Target, a UTRA domain-containing protein (possibly one domain of it): MWINDLCRELERSGYAGQRLTMLFGGPHQSLPSFQRAGVQPGDRIYPVRVHRTRLHVLGMLEVAHIVPYENVGSVLPDDDYVKLLDWRPLKAGCVTEVLVGPPGAPLTFDTVVPGDLLERLTFTSRRGERLLKYVEDGRLIRSVSLHGIYRLAADSAEELDQLVRRDGPSGGADEV

Starting minibinder, 74 residues: RNVYILNQFSNSDYLYYYYFYRLLDRFLERNGDDYEDEDEFDIYERLFEEYEEEFEELDRLYDEQEARDDELYQ

Predicted structure:
Amino acid sequence: MWINDLCRELERSGYAGQRLTMLFGGPHQSLPSFQRAGVQPGDRIYPVRVHRTRLHVLGMLEVAHIVPYENVGSVLPDDDYVKLLDWRPLKAGCVTEVLVGPPGAPLTFDTVVPGDLLERLTFTSRRGERLLKYVEDGRLIRSVSLHGIYRLAADSAEELDQLVRRDGPSGGADEV
Amino acid sequence: RNVYILNQFSNSDYLYYYYFYRLLDRFLERNGDDYEDEDEFDIYERLFEEYEEEFEELDRLYDEQEARDDELYQ
């Protein structure tokens, strides 16, 4: 009952178009952690899923707070989405940190990262810039290889932001 | 400010979650003196290389479960 199962539950329950207000982290006591990844207030998080070798972008959250999981009920004002994210499998011993922010980009389940963008997605680590290793012909051939939290290089972050904006209404009417 | 992607809780099968973190714990036990100074990307890259056959099986289980779930929830 994890990101892909959560996506199915959210879509089935009619949450498409609703906006994220929290993201869960610390699924394992050793790794990964938002704190370890260096996430700070003001950072942006794009939740993603791998589905049939395609990378999907589900939405966006701008971080306002990073809180211990036991405190999450005292921070969020929007209770229906919080109740869904507080779903029992998500509580099963690994969640320790929660990102909280104002309503982000609308949830979508059909925003696909184009294969050419997937081939050039670049991430940063202490050891430099890194590409995804398991991309062949614009497809992610190892579905479980992208588990965790990954910092984008600046150019890739901009391309992803443009992708998410492009799925909005065409023309300049909404952004003018 | 930084921008991240996040892919967590990506498997509905308890077996995937258990098996993935069992492999991670085994890897960190064997290589744990380096883990404190590495980013998650680099640690997972090495993990997937060391246990390539095991992760091929996890990929298969993941993809089979996704195909069944897509059939049920469409």

The site centers on the target strands bearing R44 to V48 and I149 to R151, between which the binder's N-terminal strand pairs. The binder's three helices cover neighboring surface, including target H147 and the basic side chains R36, R126, R130 and R142. All structures and binding outcomes here come from computation, not measurement. Mutations always refer to the binder, and the starting design is the first running best.

Trial 1 makes I5->E/Y44->M/E49->W/E56->Q, which sharply lowers predicted affinity relative to the running best. No reliable complex is modelled. Binder I5 had been lodged among target V48, F123, L146, Y150 and L152, where a carboxylate would probably be costly to bury. Binder E49 and E56 also give up the charges that paired with target K133 and R142, so the cause is not isolated.

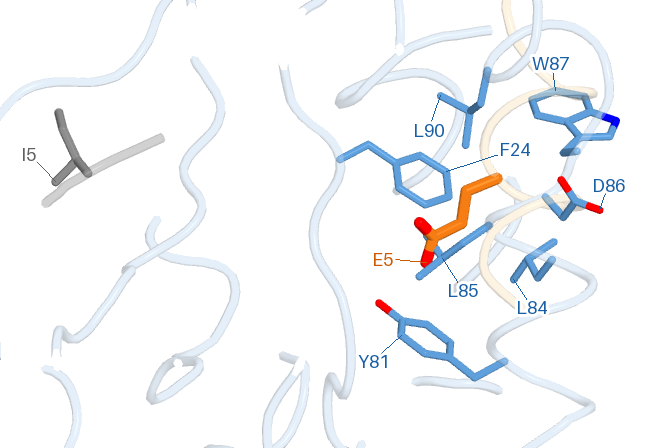
I5->E, with the variant overlaid on the earlier pose near target F24, Y81 and W87 (old side chain gray, new orange, target residues blue). Dashes in these pictures mark polar contacts in a single prediction; the description keeps to bonds found in a majority of the models.

Trial 2, F9->A/L24->T/E38->K, gives a variant predicted to associate less readily than the running best. Loop residue 9 trades an aromatic contact with target I3 for contact with target S30, while position 24 stays marginal. Binder K38 loses the glutamate's salt bridge to target R127, and neighboring D39 loses its own to target R126. A lysine beside these arginines may be repelled.

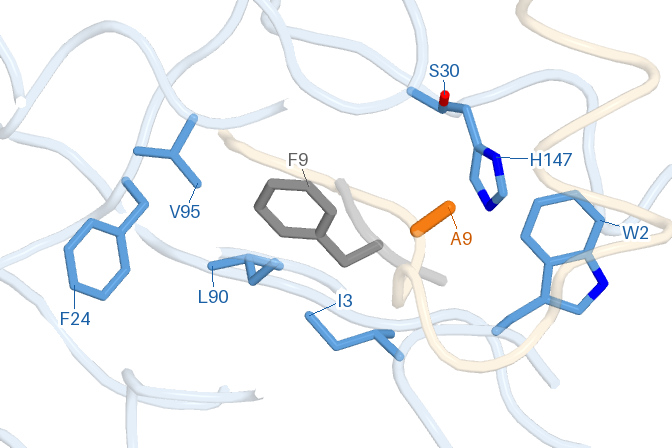
F9->A with target W2, I3, S30 and H147.

In trial 3, with N2->Q/Y21->F/Y35->R/E40->L, predicted binding holds steady. Binder Q2 keeps the strand pairing. In helix 1, F21 cannot hydrogen bond to target H147 but rests against it, and R35 lets go of target R36. Binder L40 replaces a hydrogen bond to the target I149 backbone with nonpolar contact to Y150. Gains and losses may cancel.

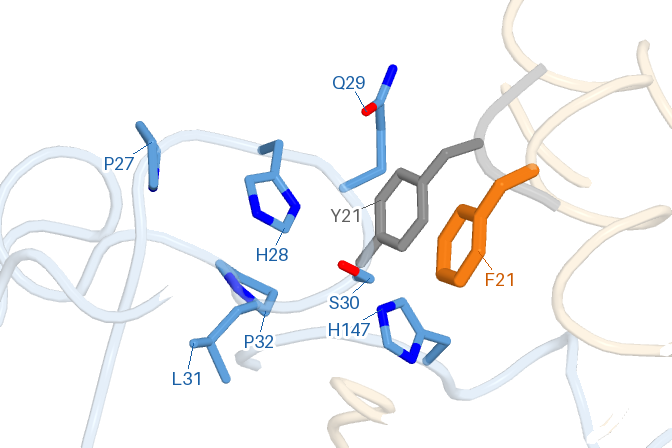
Y21->F with target Q29, S30 and H147.

Trial 4 makes N2->S/F41->Y, which keeps predicted affinity at the level of the running best. Position 2 binds target D43 and R44 through its backbone, which serine does as well as asparagine. In helix 2, the ring of binder Y41 remains against target R130 and Y150, though no longer F123, and its hydroxyl finds no target partner.

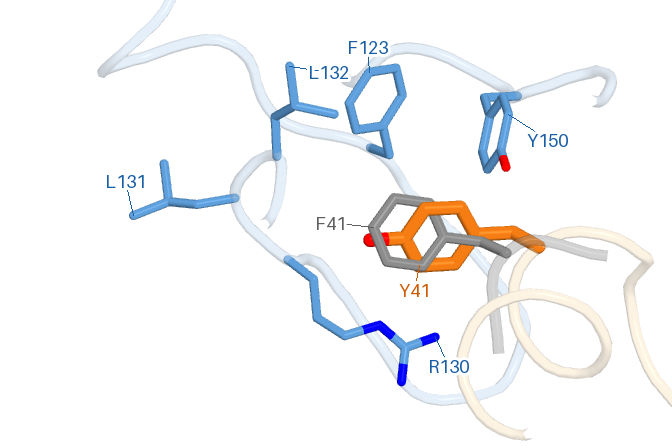
F41->Y with target F123, R130 and Y150.

Trial 5, N2->W/D39->E, gives a variant expected to associate less readily than the running best. Both residues retain their partners, so their own contacts do not explain the decline. Binder Y4 does lose its hydrogen bonds to the backbone of target A37 and G38, perhaps because the bulky indole nearby disturbs the fit.

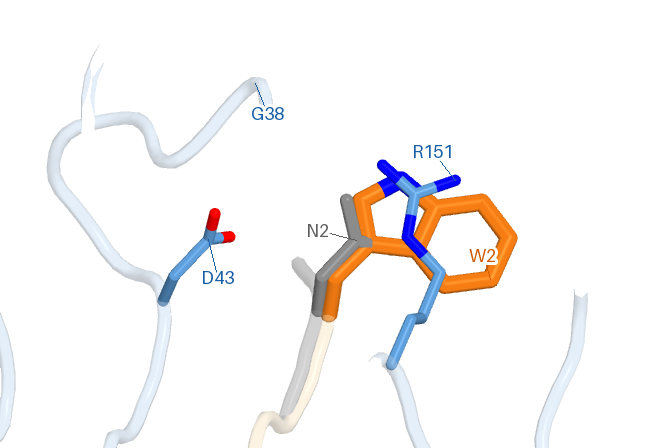
N2->W with target G38, D43 and R151.

In trial 6, with N2->T/Y4->L/E52->W/Y62->F, predicted binding weakens greatly and the binder cannot be placed reliably. Binder Y4 had spanned target V39, I45, I149 and Y150 while hydrogen bonding to the A37 and G38 backbone, which leucine cannot reproduce. In helix 3, W52 removes the charge that paired with target R142, and F62 removes the hydroxyl that reached target N4 and V50. Any of these could contribute.

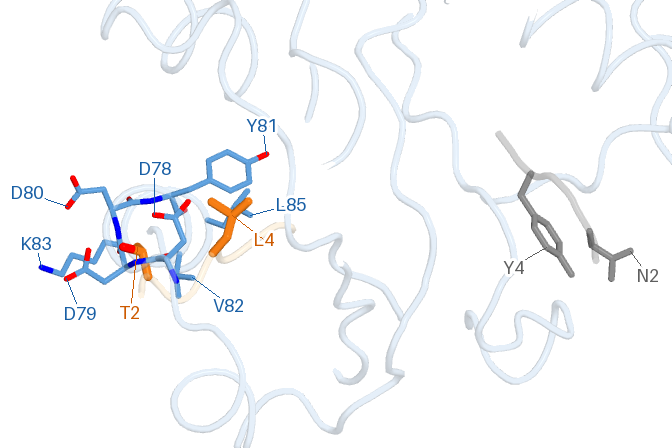
Y4->L/N2->T, with the variant overlaid on the earlier pose near target D78, Y81 and L85.

Trial 7 makes S10->E/E52->D, which raises predicted affinity over the running best. Binder E10 makes fuller contact with target I3 than serine did. Binder D52 preserves the salt bridge to target R142 and adds a backbone hydrogen bond to it, suggesting that the shorter acid lets helix 3 sit closer. Both mutations are carried forward, their contributions unresolved.

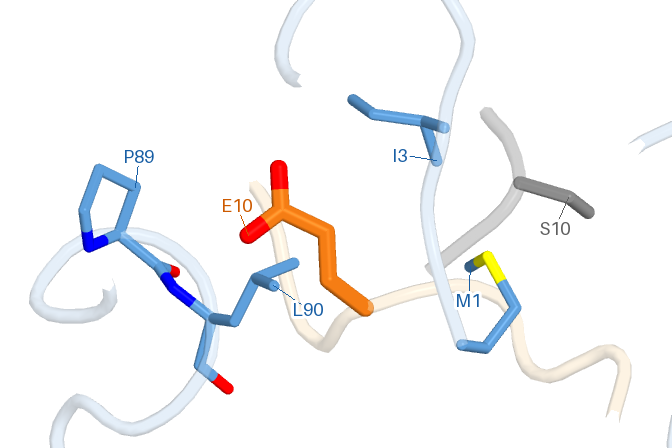
S10->E with target M1, I3, P89 and L90, the old binder overlaid on the new pose.

Trial 8, I5->L/D69->F/Y73->L, gives a variant predicted to associate less readily than the new running best. Binder L5 makes no persistent contact with the hydrophobic pocket that isoleucine filled, possibly because a β-branched residue better suits this strand. In helix 3, F69 removes a charge near target D5 and meets target R8, but L73 loses the tyrosine's hold on target D5, R8 and R12.

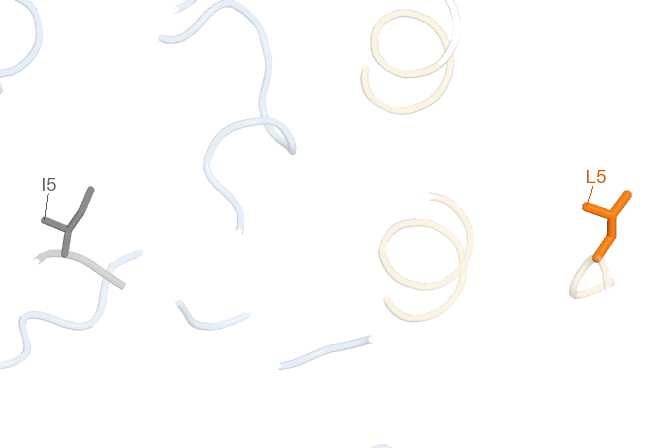
I5->L, the old binder overlaid on the new pose, with no target residue close enough to draw.

In trial 9, with E40->V/D59->A/D70->L, predicted binding weakens severely, leaving no dependable model of the complex. Binder E40 had only grazed the target. By contrast, D59 hydrogen bonded to the backbone of target S143 and V144, and D70 engaged target R8, H51 and R52. Nonpolar side chains cannot replace these bonds, so the loss of the helix 3 acids is the likelier cause.

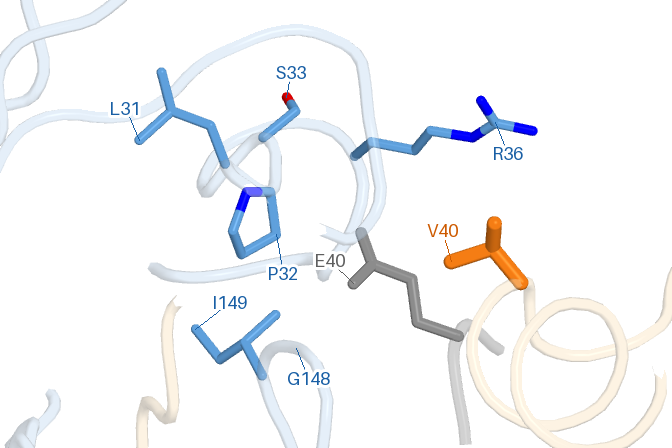
E40->V with target P32, R36, G148 and I149.

Trial 10 makes V3->R/L6->R/E40->Q/D52->N, which lowers predicted affinity far below that of the running best. Binder R3 pairs with target E158 but approaches the like-charged R44. Binder R6 keeps its backbone pairing yet loses the leucine's contacts with target L23, P32 and I45, a nonpolar patch probably ill suited to a charge. Binder Q40 gains a hydrogen bond to the target I149 backbone, while neutral N52 forfeits the salt bridge to target R142.

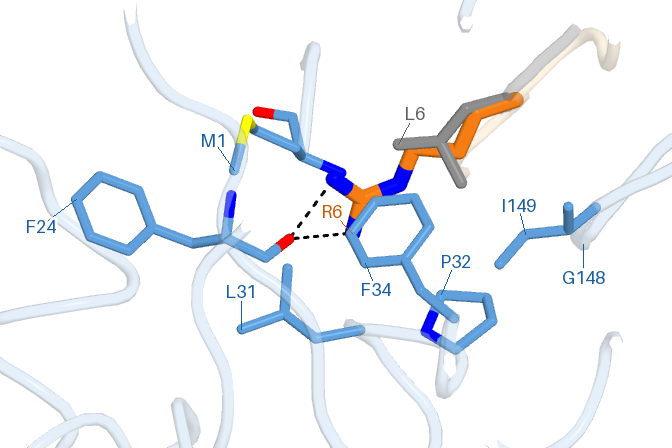
L6->R with target F24, P32, F34 and I149.

Trial 11, Q8->S/F9->I/Y44->I/F48->M, gives a variant expected to associate about as readily as the running best. Binder S8 shifts from target P32 to M1. Binder I9 and I44 both stay against target H147, and M48 keeps target Y134 and S145 while reaching R142. These positions appear to accept aliphatic side chains in place of rings. The set is not retained.

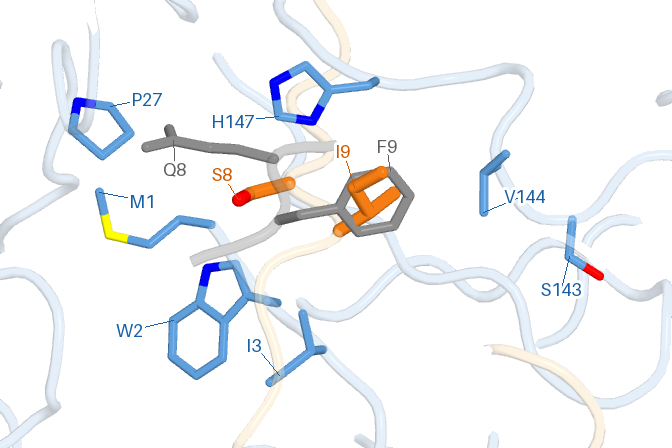
Q8->S/F9->I with target M1, V144 and H147.

In trial 12, with F20->L/E45->D, predicted binding weakens. Binder L20 still meets target H147, although with a smaller surface. In helix 2, D45 forms salt bridges with both target R130 and K133 but loses the glutamate's close packing against them. The added ion pair may not repay the reduced contact, though the mutations are not tested separately.

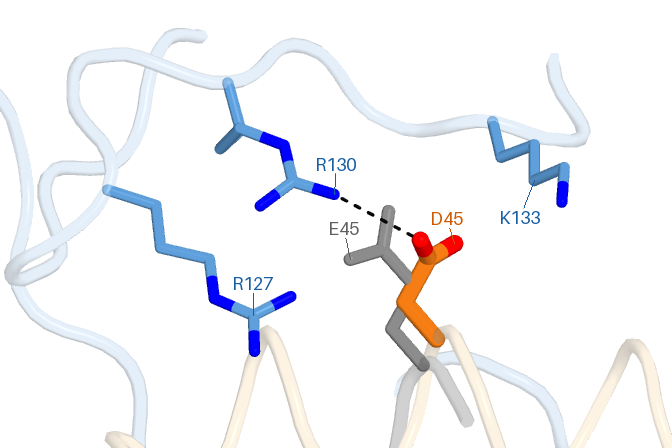
E45->D with target R127, R130 and K133.

Trial 13 makes E38->M/E40->D/Y44->M/F48->M, which raises predicted affinity over the running best. Binder D40 settles in where glutamate was peripheral, forming a salt bridge with target R36 and a hydrogen bond to the I149 backbone. Binder M38 adds a backbone hydrogen bond to target R36. Flexible M44 extends from target H147 to L31 and S145, and M48 again reaches target R142. Together these seem to outweigh the salt bridges lost by binder D39. No single mutation can be credited, and all four are carried forward.

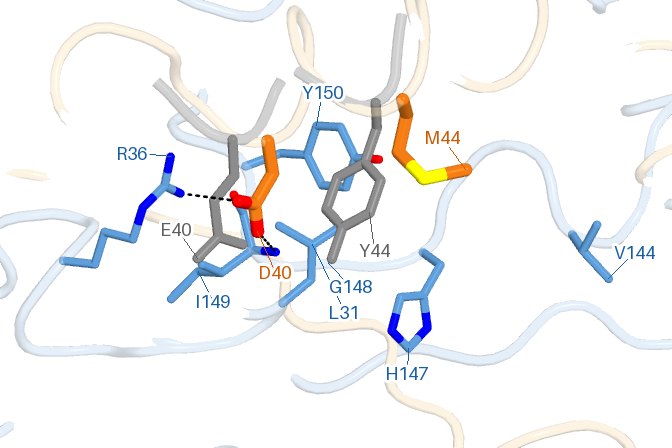
E40->D/Y44->M with target L31, R36, H147 and I149.

Trial 14, N11->S/Y16->F, gives a variant predicted to associate as readily as the running best. Loop position 11 remains at the fringe of the interface. Binder F16 gains contact with target V144, but binder D69 loses its salt bridge to target R8, and the changes may offset each other. Neither mutation is kept.

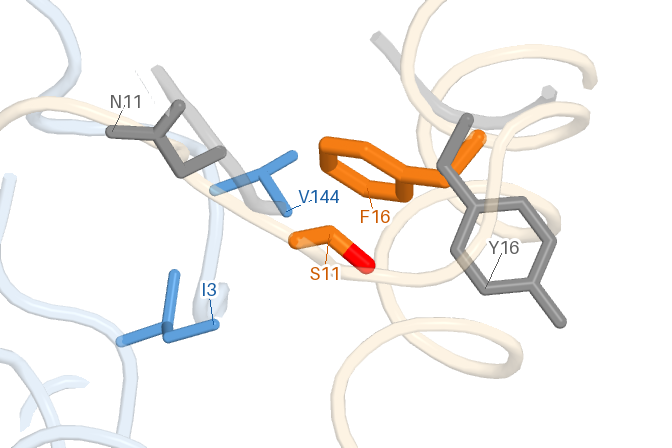
N11->S/Y16->F with target I3 and V144, the old binder overlaid on the new pose.

In trial 15, with D37->R/F41->Y/F55->M, predicted binding improves. Position 37 binds target R126 through its backbone, which may explain why charge reversal is tolerated. Binder Y41 keeps target F123, R130 and Y150 and now hydrogen bonds to the L131 backbone, while M55 loosens contact with target V144. F41->Y was part of a neutral pair in trial 4, so any benefit may depend on its context. All three mutations are carried forward.

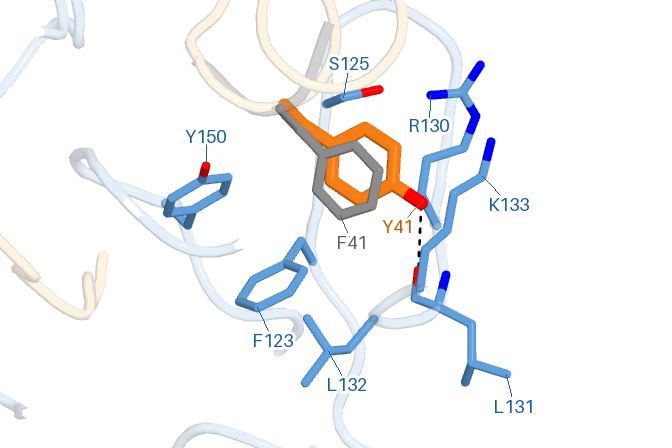
F41->Y with target F123, R130, L131 and Y150.

The best design overall carries S10->E/D37->R/E38->M/E40->D/F41->Y/Y44->M/F48->M/E52->D/F55->M. It is predicted to bind far better than the start, with a confidently modelled interface.

Final sequence: RNVYILNQFENSDYLYYYYFYRLLDRFLERNGDDYERMDDYDIMERLMEEYDEEMEELDRLYDEQEARDDELYQ

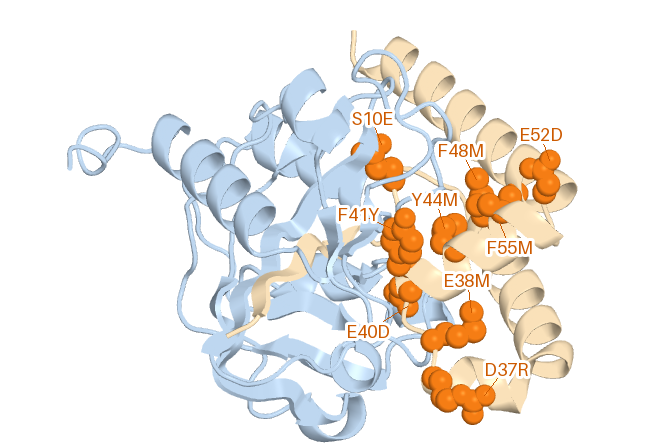
The final complex, with the target pale blue, the binder pale orange and side chains that differ from the start as orange spheres.

The predictions favor a binder whose N-terminal strand pairs with both target strands and keeps V3, Y4, I5 and L6 for the largely hydrophobic surface around target I45, V48, F123 and Y150. Every variant altering these positions fares worse, although always alongside other mutations. Binder position 2 accepts asparagine, glutamine or serine.

In helix 2, the predictions favor aspartate at 40, a ring at 41 (tyrosine can add a hydrogen bond), glutamate at 45 facing target R130 and K133, and hydrophobic residues such as methionine at 44 and 48. In helix 3, they favor acids at 52, 59 and 70, for target R142, the S143 and V144 backbone, and R8 and R52, together with tyrosines at 62 and 73. They argue against introducing charges at binder positions 3 to 6, neutralizing those helix 3 acids, or assuming that an extra salt bridge makes up for lost packing.